Researcher: A phenylalanine stands out among the hydrophobic side chains at this site on a bacterial HPr family phosphocarrier protein. The design facing it is a helical minibinder of 92 residues.

Target: MVRFEFLIKDPAGLLPEAAGKLVKEAIHCTSKVRIRKGEKSGDAKLIFHVLSLSAKAGDTLELLVEGEKEQEEAARLKEFAEANM

Starting binder: GEEEEAEEEMRLLPYFIAVLARFLDLEFIEAQLDYALRIARRIRRLSKSARELARRLGNNFEKAWRKVEKKNGRISDDARRKVEEIIRILRQ

The two are predicted to dock like this:
């Protein structure tokens, strides 16, 4: 299992368009991908779970990637999150 | 309680529909269907105050779905049934 964190930099928080792009990247992973904010967690492949985190600017989110390709897919997701969140 | 959970779900549903309409992608939509159906069924059990919003969201969801349906000839019967049921529930 590979886990990493990223900061929500957008002053408006995690907007639906950004959340949708993240979910789409997660869906293309063969690994299981979970997303967490504090005690709230969900499936990063389900847009409703990601939206339900209600992430705001300054929040730190954690992604947890588990599967055969977890190293490669976690690296790709991390690069995506840092560039787009 | 259950009413508070349902109100939170109603608050989020417009955002879900907006994303669905933006990402007119069969793979994305199919990934969401089981969860969306569960949410729609919970909304049906909600207060009258949520009913008009649910109808509007159902209309918007149907409009987005018809675009996906026109673009894709490979929609499974299962996905089609789930989507039609979601639309039916929301528009009640």
């Amino acid at each position: 299992m590979v886990r990493f964190e990223f900061l929500i930099k957008d002053p408006a928080g995690l907007l639906p368009e950004a959340a949708g792009k993240l979910v789409k990247e997660a869906i293309h992973c063969t690994s299981k991908v979970r997303i967490r904010k504090g005690e709230k967690s969900g499936d990063a492949k389900l847009i409703f779970h990601v939206l339900s985190l209600s992430a705001k600017a300054g929040d730190t989110l954690e992604l947890l990637v588990e599967g055969e390709k977890e190293q490669e897919e976690a690296a790709r997701l991390k690069e995506f999150a840092e560039a787009n969140m | 309680g259950e009413e508070e959970e349902a109100e939170e779900e109603m608050r989020l549903l417009p955002y879900f529909i907006a994303v669905l309409a933006r990402f007119l992608d069969l793979e994305f939509i199919e990934a969401q269907l089981d969860y969306a159906l569960r949410i729609a069924r919970r909304i049906r059990r909600l207060s009258k105050s949520a009913r008009e919003l649910a109808r509007r969201l159902g209309n918007n969801f149907e409009k987005a779905w018809r675009k996906v349906e026109k673009k894709n000839g490979r929609i499974s019967d299962d996905a089609r049934r789930k989507v039609e049921e979601i639309i039916r529930i929301l528009r009640q």

How do they fit together?

Modeller: Every structure and every effect on binding discussed here is computed, not measured. The phenylalanine is the target's Phe48, contacted by Leu12 and Phe16 from the binder's first helix and Tyr35 and Ile39 from its second. Nearby, binder Gln32 hydrogen-bonds to the target's backbone, while binder Arg22 and Asp25 form salt bridges with target Glu17 and Lys24. Each mutant is compared with the working design, the best so far.

Researcher: What does Leu12Glu do in the binder's first helix?

Modeller: It is predicted to destabilize the complex. Leu12 rests against target Phe48, Leu51 and Ser52, whereas the mutant has no reliable docked position. A carboxylate probably suits this largely nonpolar patch poorly, though the uncertain structure cannot show that.

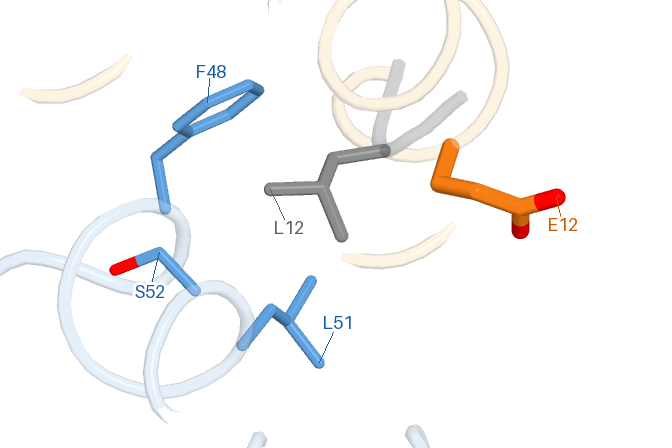
Binder Leu12Glu is overlaid on the earlier pose beside target Phe48, Leu51 and Ser52, with the old side chain gray, the new one orange and target residues blue. Throughout, dashed lines are the polar contacts of just the one model drawn; the discussion ignores those that don't recur across predictions.

Researcher: And Phe23Trp, further along that helix?

Modeller: That is predicted to be harmless, with no clear gain. Phe23 lies over target Gly20 and Lys21, and the larger indole also reaches Glu17 and Lys24. Elsewhere, some contacts form, including a hydrogen bond from binder Tyr35 to target His49, while others disappear, including Tyr35's packing with Phe48. These may offset each other. The working design keeps Phe23.

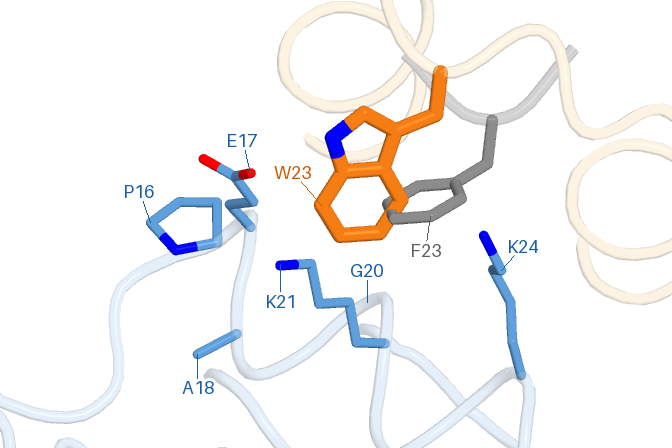
Binder Phe23Trp is shown with target Pro16, Glu17, Ala18, Gly20, Lys21 and Lys24.

Researcher: What about Asn59Asp, in the third helix?

Modeller: The predicted effect is neutral. Neither side chain has a lasting contact with the target, so the added charge presumably matters little. Binder Asp25 gains packing with target Lys24, and binder Phe28 loses it with Ile47. Asn59 stays.

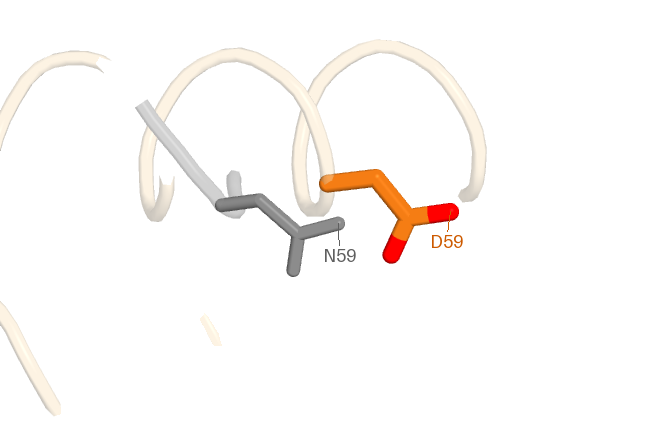
Binder Asn59Asp is shown, with no target residue near enough to draw.

Researcher: How does Gln32Asp fare in the second helix?

Modeller: It is a much poorer predicted binder. Gln32 hydrogen-bonds to the backbone of target Lys45 and Ile47 and nestles against Leu46 and Ile47. With aspartate, the binding arrangement is uncertain. Aspartate is shorter, charged and lacks a side-chain hydrogen-bond donor, so it probably cannot reproduce those bonds.

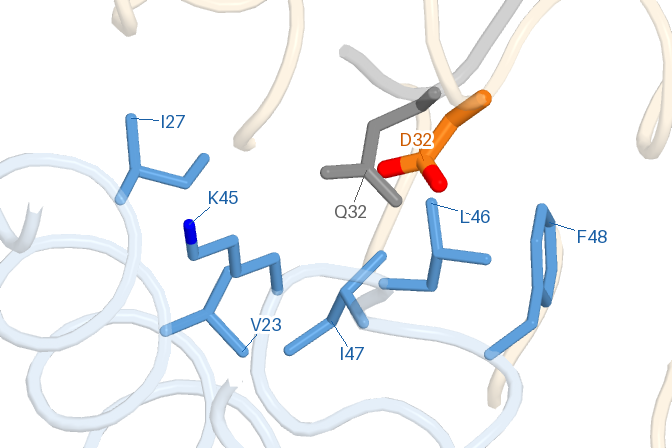
Binder Gln32Asp is shown with target Val23, Ile27, Lys45, Leu46, Ile47 and Phe48.

Researcher: What happens with Gln32Met?

Modeller: This substitution is predicted to be very harmful, and again no trustworthy pose emerges. Methionine has roughly glutamine's reach but no amide to pair with the target's backbone. I infer that filling the space is not enough.

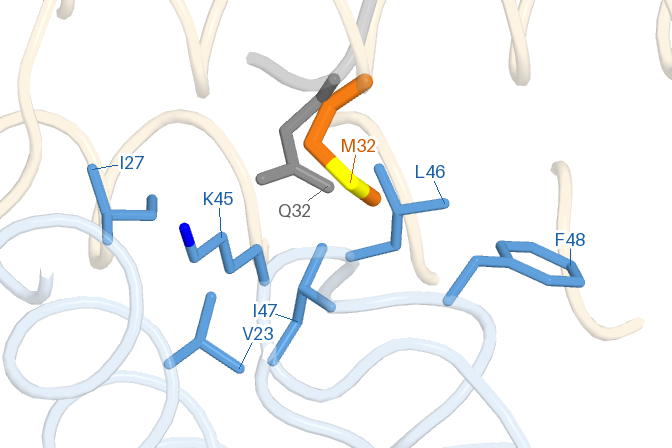
Binder Gln32Met is overlaid on the earlier pose near target Val23, Ile27, Lys45, Leu46, Ile47 and Phe48.

Researcher: And Gln32Asn?

Modeller: It is predicted to destabilize the complex, though less severely than aspartate or methionine. Its placement on the target is also doubtful. Asparagine retains the amide on a chain shorter by a methylene, which suggests that both the polar group and its reach matter. Gln32 remains.

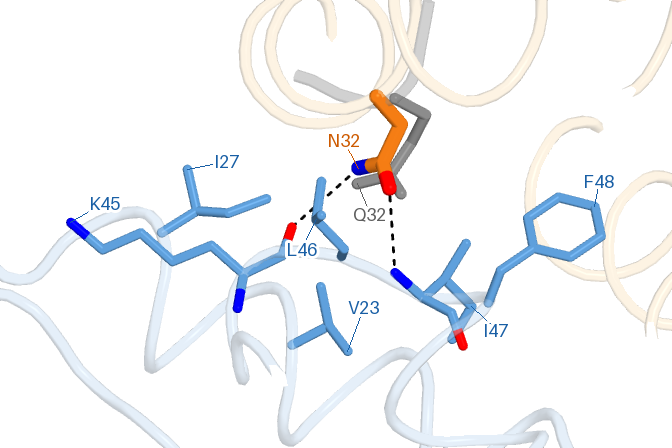
Binder Gln32Asn is shown with target Val23, Ile27, Lys45, Leu46, Ile47 and Phe48.

Researcher: Further along the second helix, what does Ile39Val do?

Modeller: It is predicted to stabilize the complex greatly. Both isoleucine and valine touch target Phe48, so the contacts do not explain the gain. Perhaps the smaller side chain lets that ring settle more comfortably against the binder. This mutant becomes the working design.

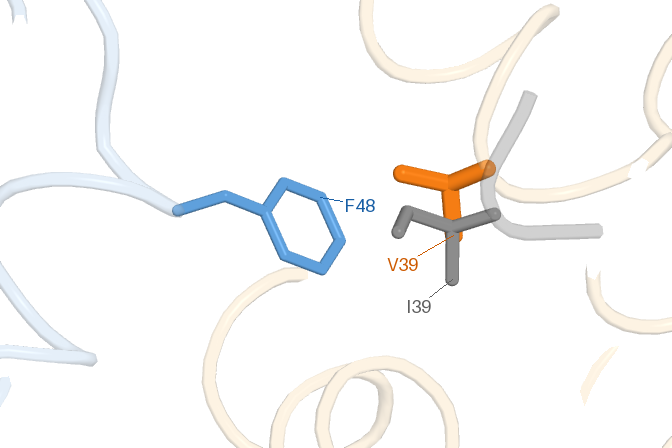
Binder Ile39Val is shown beside target Phe48.

Researcher: With Val39 in place, how does Phe23Tyr compare?

Modeller: It is a poorer predicted binder. The ring still covers target Gly20 and Lys21, and tyrosine adds a hydrogen bond to the Lys21 backbone. That does not account for the loss, although the bond might fail to repay the cost of taking water away from the hydroxyl. Phe23 is retained.

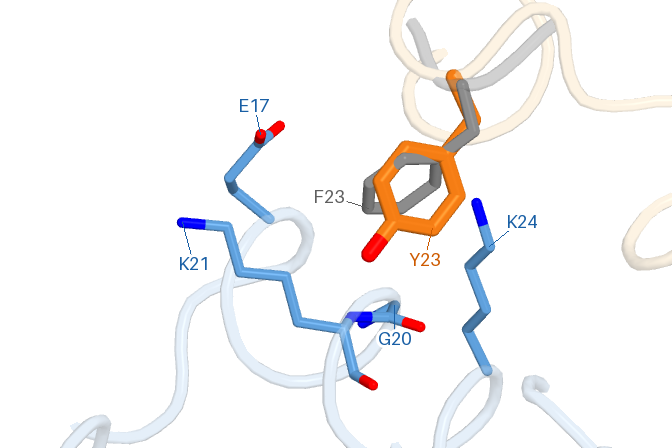
Binder Phe23Tyr is shown with target Glu17, Gly20, Lys21 and Lys24.

Researcher: What about Phe16Ile in the first helix?

Modeller: The prediction is that it strongly destabilizes the complex. Isoleucine touches target Ile47 and Phe48, just as phenylalanine does. Contacts even appear elsewhere, between binder Glu9 and Phe48, binder Phe28 and Ile27, and binder Tyr35 and His49. The cause may therefore be shape, with a broad, flat ring covering this surface better than a short, branched chain. Phe16 stays.

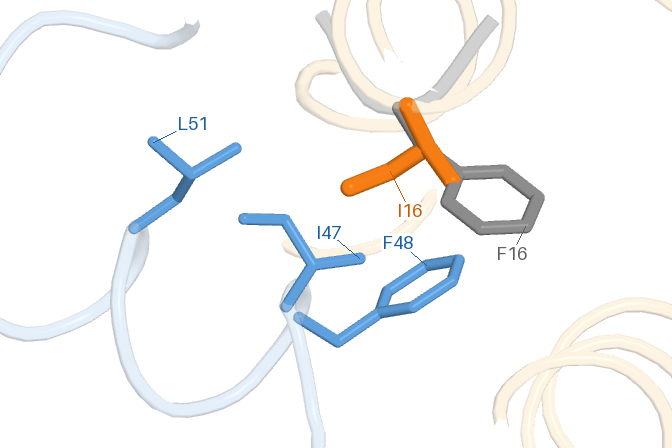
Binder Phe16Ile is shown with target Ile47, Phe48 and Leu51.

Researcher: And Tyr35Gln in the second?

Modeller: That is a far poorer predicted binder. Tyr35 spreads across target Leu46, Phe48 and His49. Glutamine keeps the Phe48 contact and hydrogen-bonds to His49, but gives up the packing with Leu46 and His49. Binder Phe28 picks up Ile27, yet the new contacts apparently cannot replace the aromatic surface. The working design keeps Tyr35.

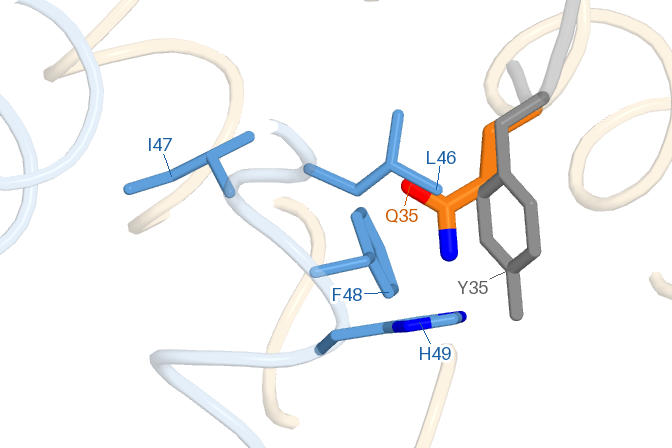
Binder Tyr35Gln is shown with target Leu46, Ile47, Phe48 and His49.

Researcher: What comes of Tyr15Gly, in the first helix?

Modeller: It is predicted to be helpful. Tyr15 leans on target Pro16, while glycine only grazes Pro16 and Leu51. Meanwhile, binder Val19 gains contact with target Gly20, and binder Ala36 with Phe48. Glycine usually costs a helix some stability, but removing the bulky ring may let neighboring residues sit closer to the target. The working design now carries Gly15 and Val39.

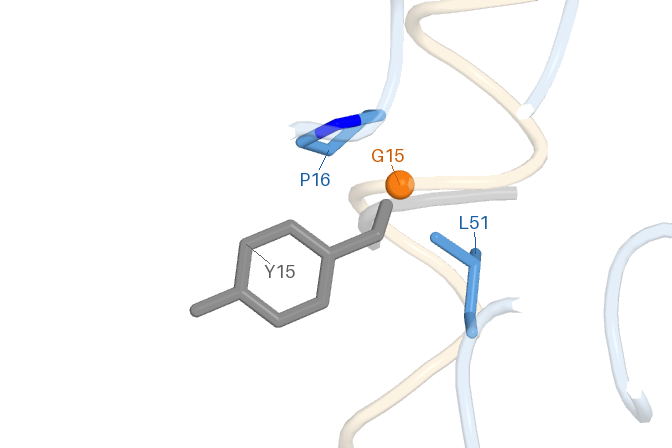
Binder Tyr15Gly is shown with target Pro16 and Leu51.

Researcher: How does Leu12Glu behave in this background?

Modeller: Here it is predicted to be very harmful. Glutamate still touches target Leu51 and Ser52 but loses Phe48. Binder Val19, Gln32 and Ala36 also lose their packing with Gly20, Leu46 and Phe48, respectively. A charge at this position seems to unsettle the interface well beyond its own neighbors, and Leu12 stays.

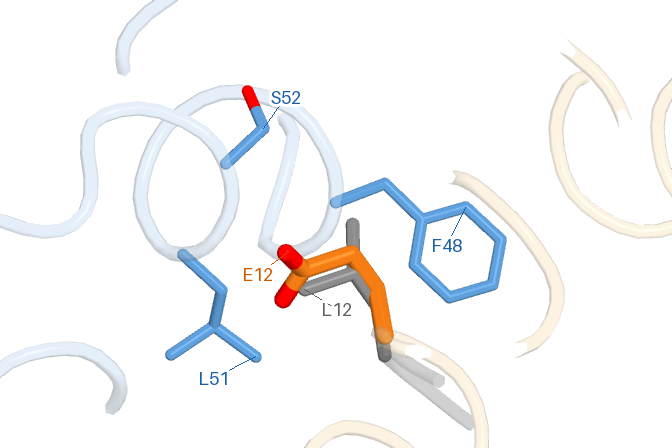
Binder Leu12Glu is shown with target Phe48, Leu51 and Ser52.

Researcher: What about Leu13Phe, next door?

Modeller: This mutant is a better predicted binder. Leu13 contacts target Phe48 in the working design, and phenylalanine does too, possibly with a more favorable ring-to-ring fit. Binder Ala36 loses Phe48, while binder Tyr35 gains a hydrogen bond to His49. That bond also appears in mutants that bring no gain, so it is unlikely to be the whole explanation. Phe13 joins the working design.

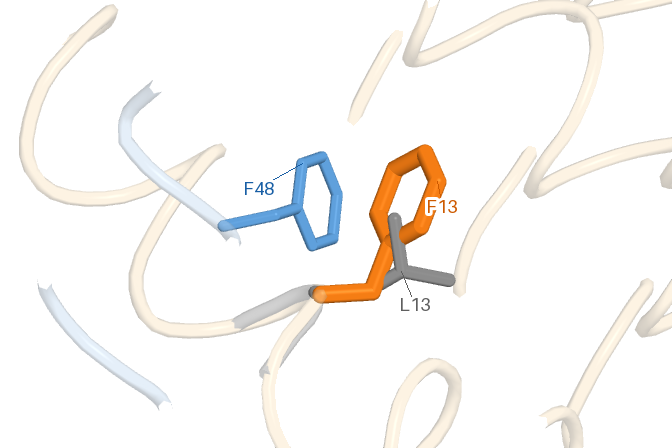
Binder Leu13Phe is shown beside target Phe48.

Researcher: And Leu12Glu alongside Phe13?

Modeller: It is predicted to destabilize the complex. Of leucine's partners on the target, glutamate keeps only Ser52 and loses the hydrophobic Phe48 and Leu51. Binder Ala36 regains Phe48, apparently without making up the difference. Leucine is preferred in every background tested, and it remains.

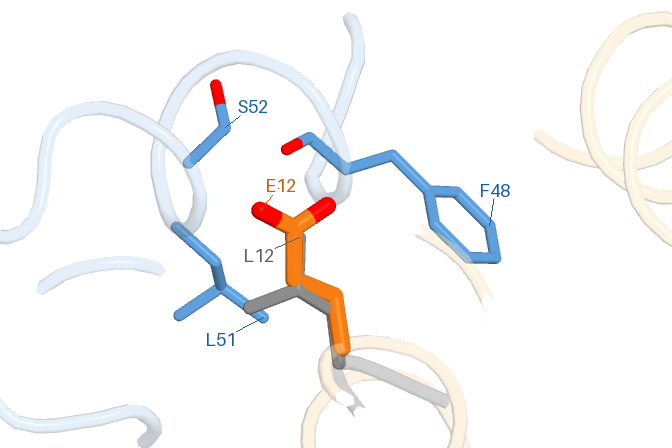
Binder Leu12Glu, in the design carrying Phe13, is shown with target Phe48, Leu51 and Ser52.

Researcher: What does Val39Met do?

Modeller: That substitution is predicted to be harmful. Methionine still meets target Phe48, and binder Ala36 gains contact with it, but binder Leu12 and Phe13 lose theirs. The hydrogen bond from binder Tyr35 to His49 also goes. A longer side chain may crowd Phe48 away from the first helix, which would fit valine's advantage over isoleucine too. Val39 is kept.

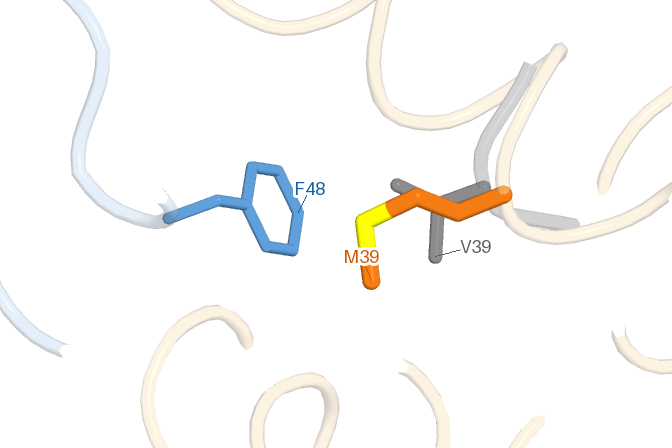
Binder Val39Met is shown beside target Phe48.

Researcher: How about Gln32Leu?

Modeller: It is predicted to destabilize the complex severely. In the working design, Gln32 packs against target Ile47 and bonds to the backbone of Lys45 and Ile47. Leucine's side chain cannot form hydrogen bonds, and the mutant has no dependable binding pose. As with methionine, hydrophobic bulk seems a poor replacement for the amide.

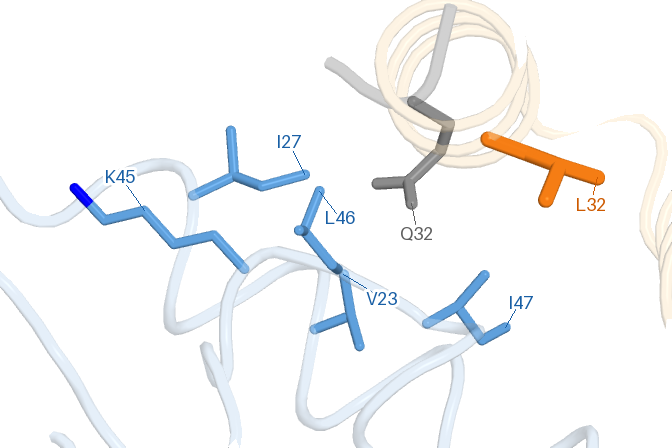
Binder Gln32Leu is shown with target Val23, Ile27, Lys45, Leu46 and Ile47.

Researcher: Which design is best overall?

Modeller: The one combining Leu13Phe, Tyr15Gly and Ile39Val. It is a much better predicted binder than the starting design, and its interface is modelled with confidence.

Final binder: GEEEEAEEEMRLFPGFIAVLARFLDLEFIEAQLDYALRVARRIRRLSKSARELARRLGNNFEKAWRKVEKKNGRISDDARRKVEEIIRILRQ

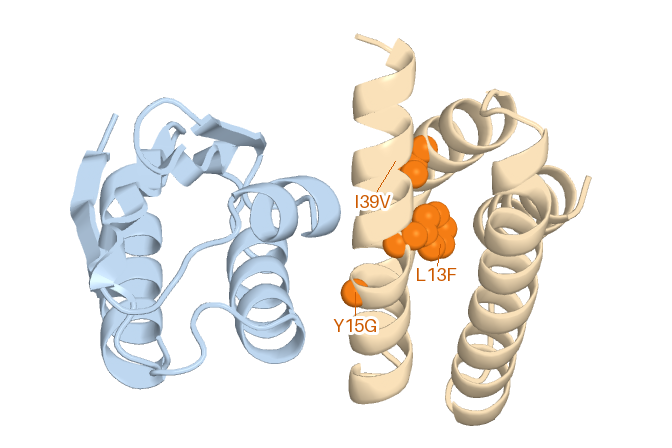
The final complex is shown with the target pale blue, the binder pale orange and the side chains that differ from the start as orange spheres.

Researcher: So what does this target want from a binder?

Modeller: The predictions favor a fitted hydrophobic surround for target Phe48 and its neighbors. On the binder, that means leucine at 12, phenylalanine at 13 and 16, tyrosine at 35 and a compact valine at 39. They also favor glutamine at 32, whose amide reaches the backbone of target Lys45 and Ile47. Over target Gly20 and Lys21, position 23 takes phenylalanine or tryptophan, and near target Pro16, glycine at 15 does better than tyrosine.

Binder Val19, Phe28 and Ala31 add nonpolar packing in the model, and Glu8, Arg22 and Asp25 pair with target Lys40, Glu17 and Lys24, though none of these positions is tested by substitution. The predictions argue against a negative charge at 12, losing the ring at 16 or 35, tyrosine at 23, a side chain larger than valine at 39, and a shorter or nonpolar replacement for Gln32.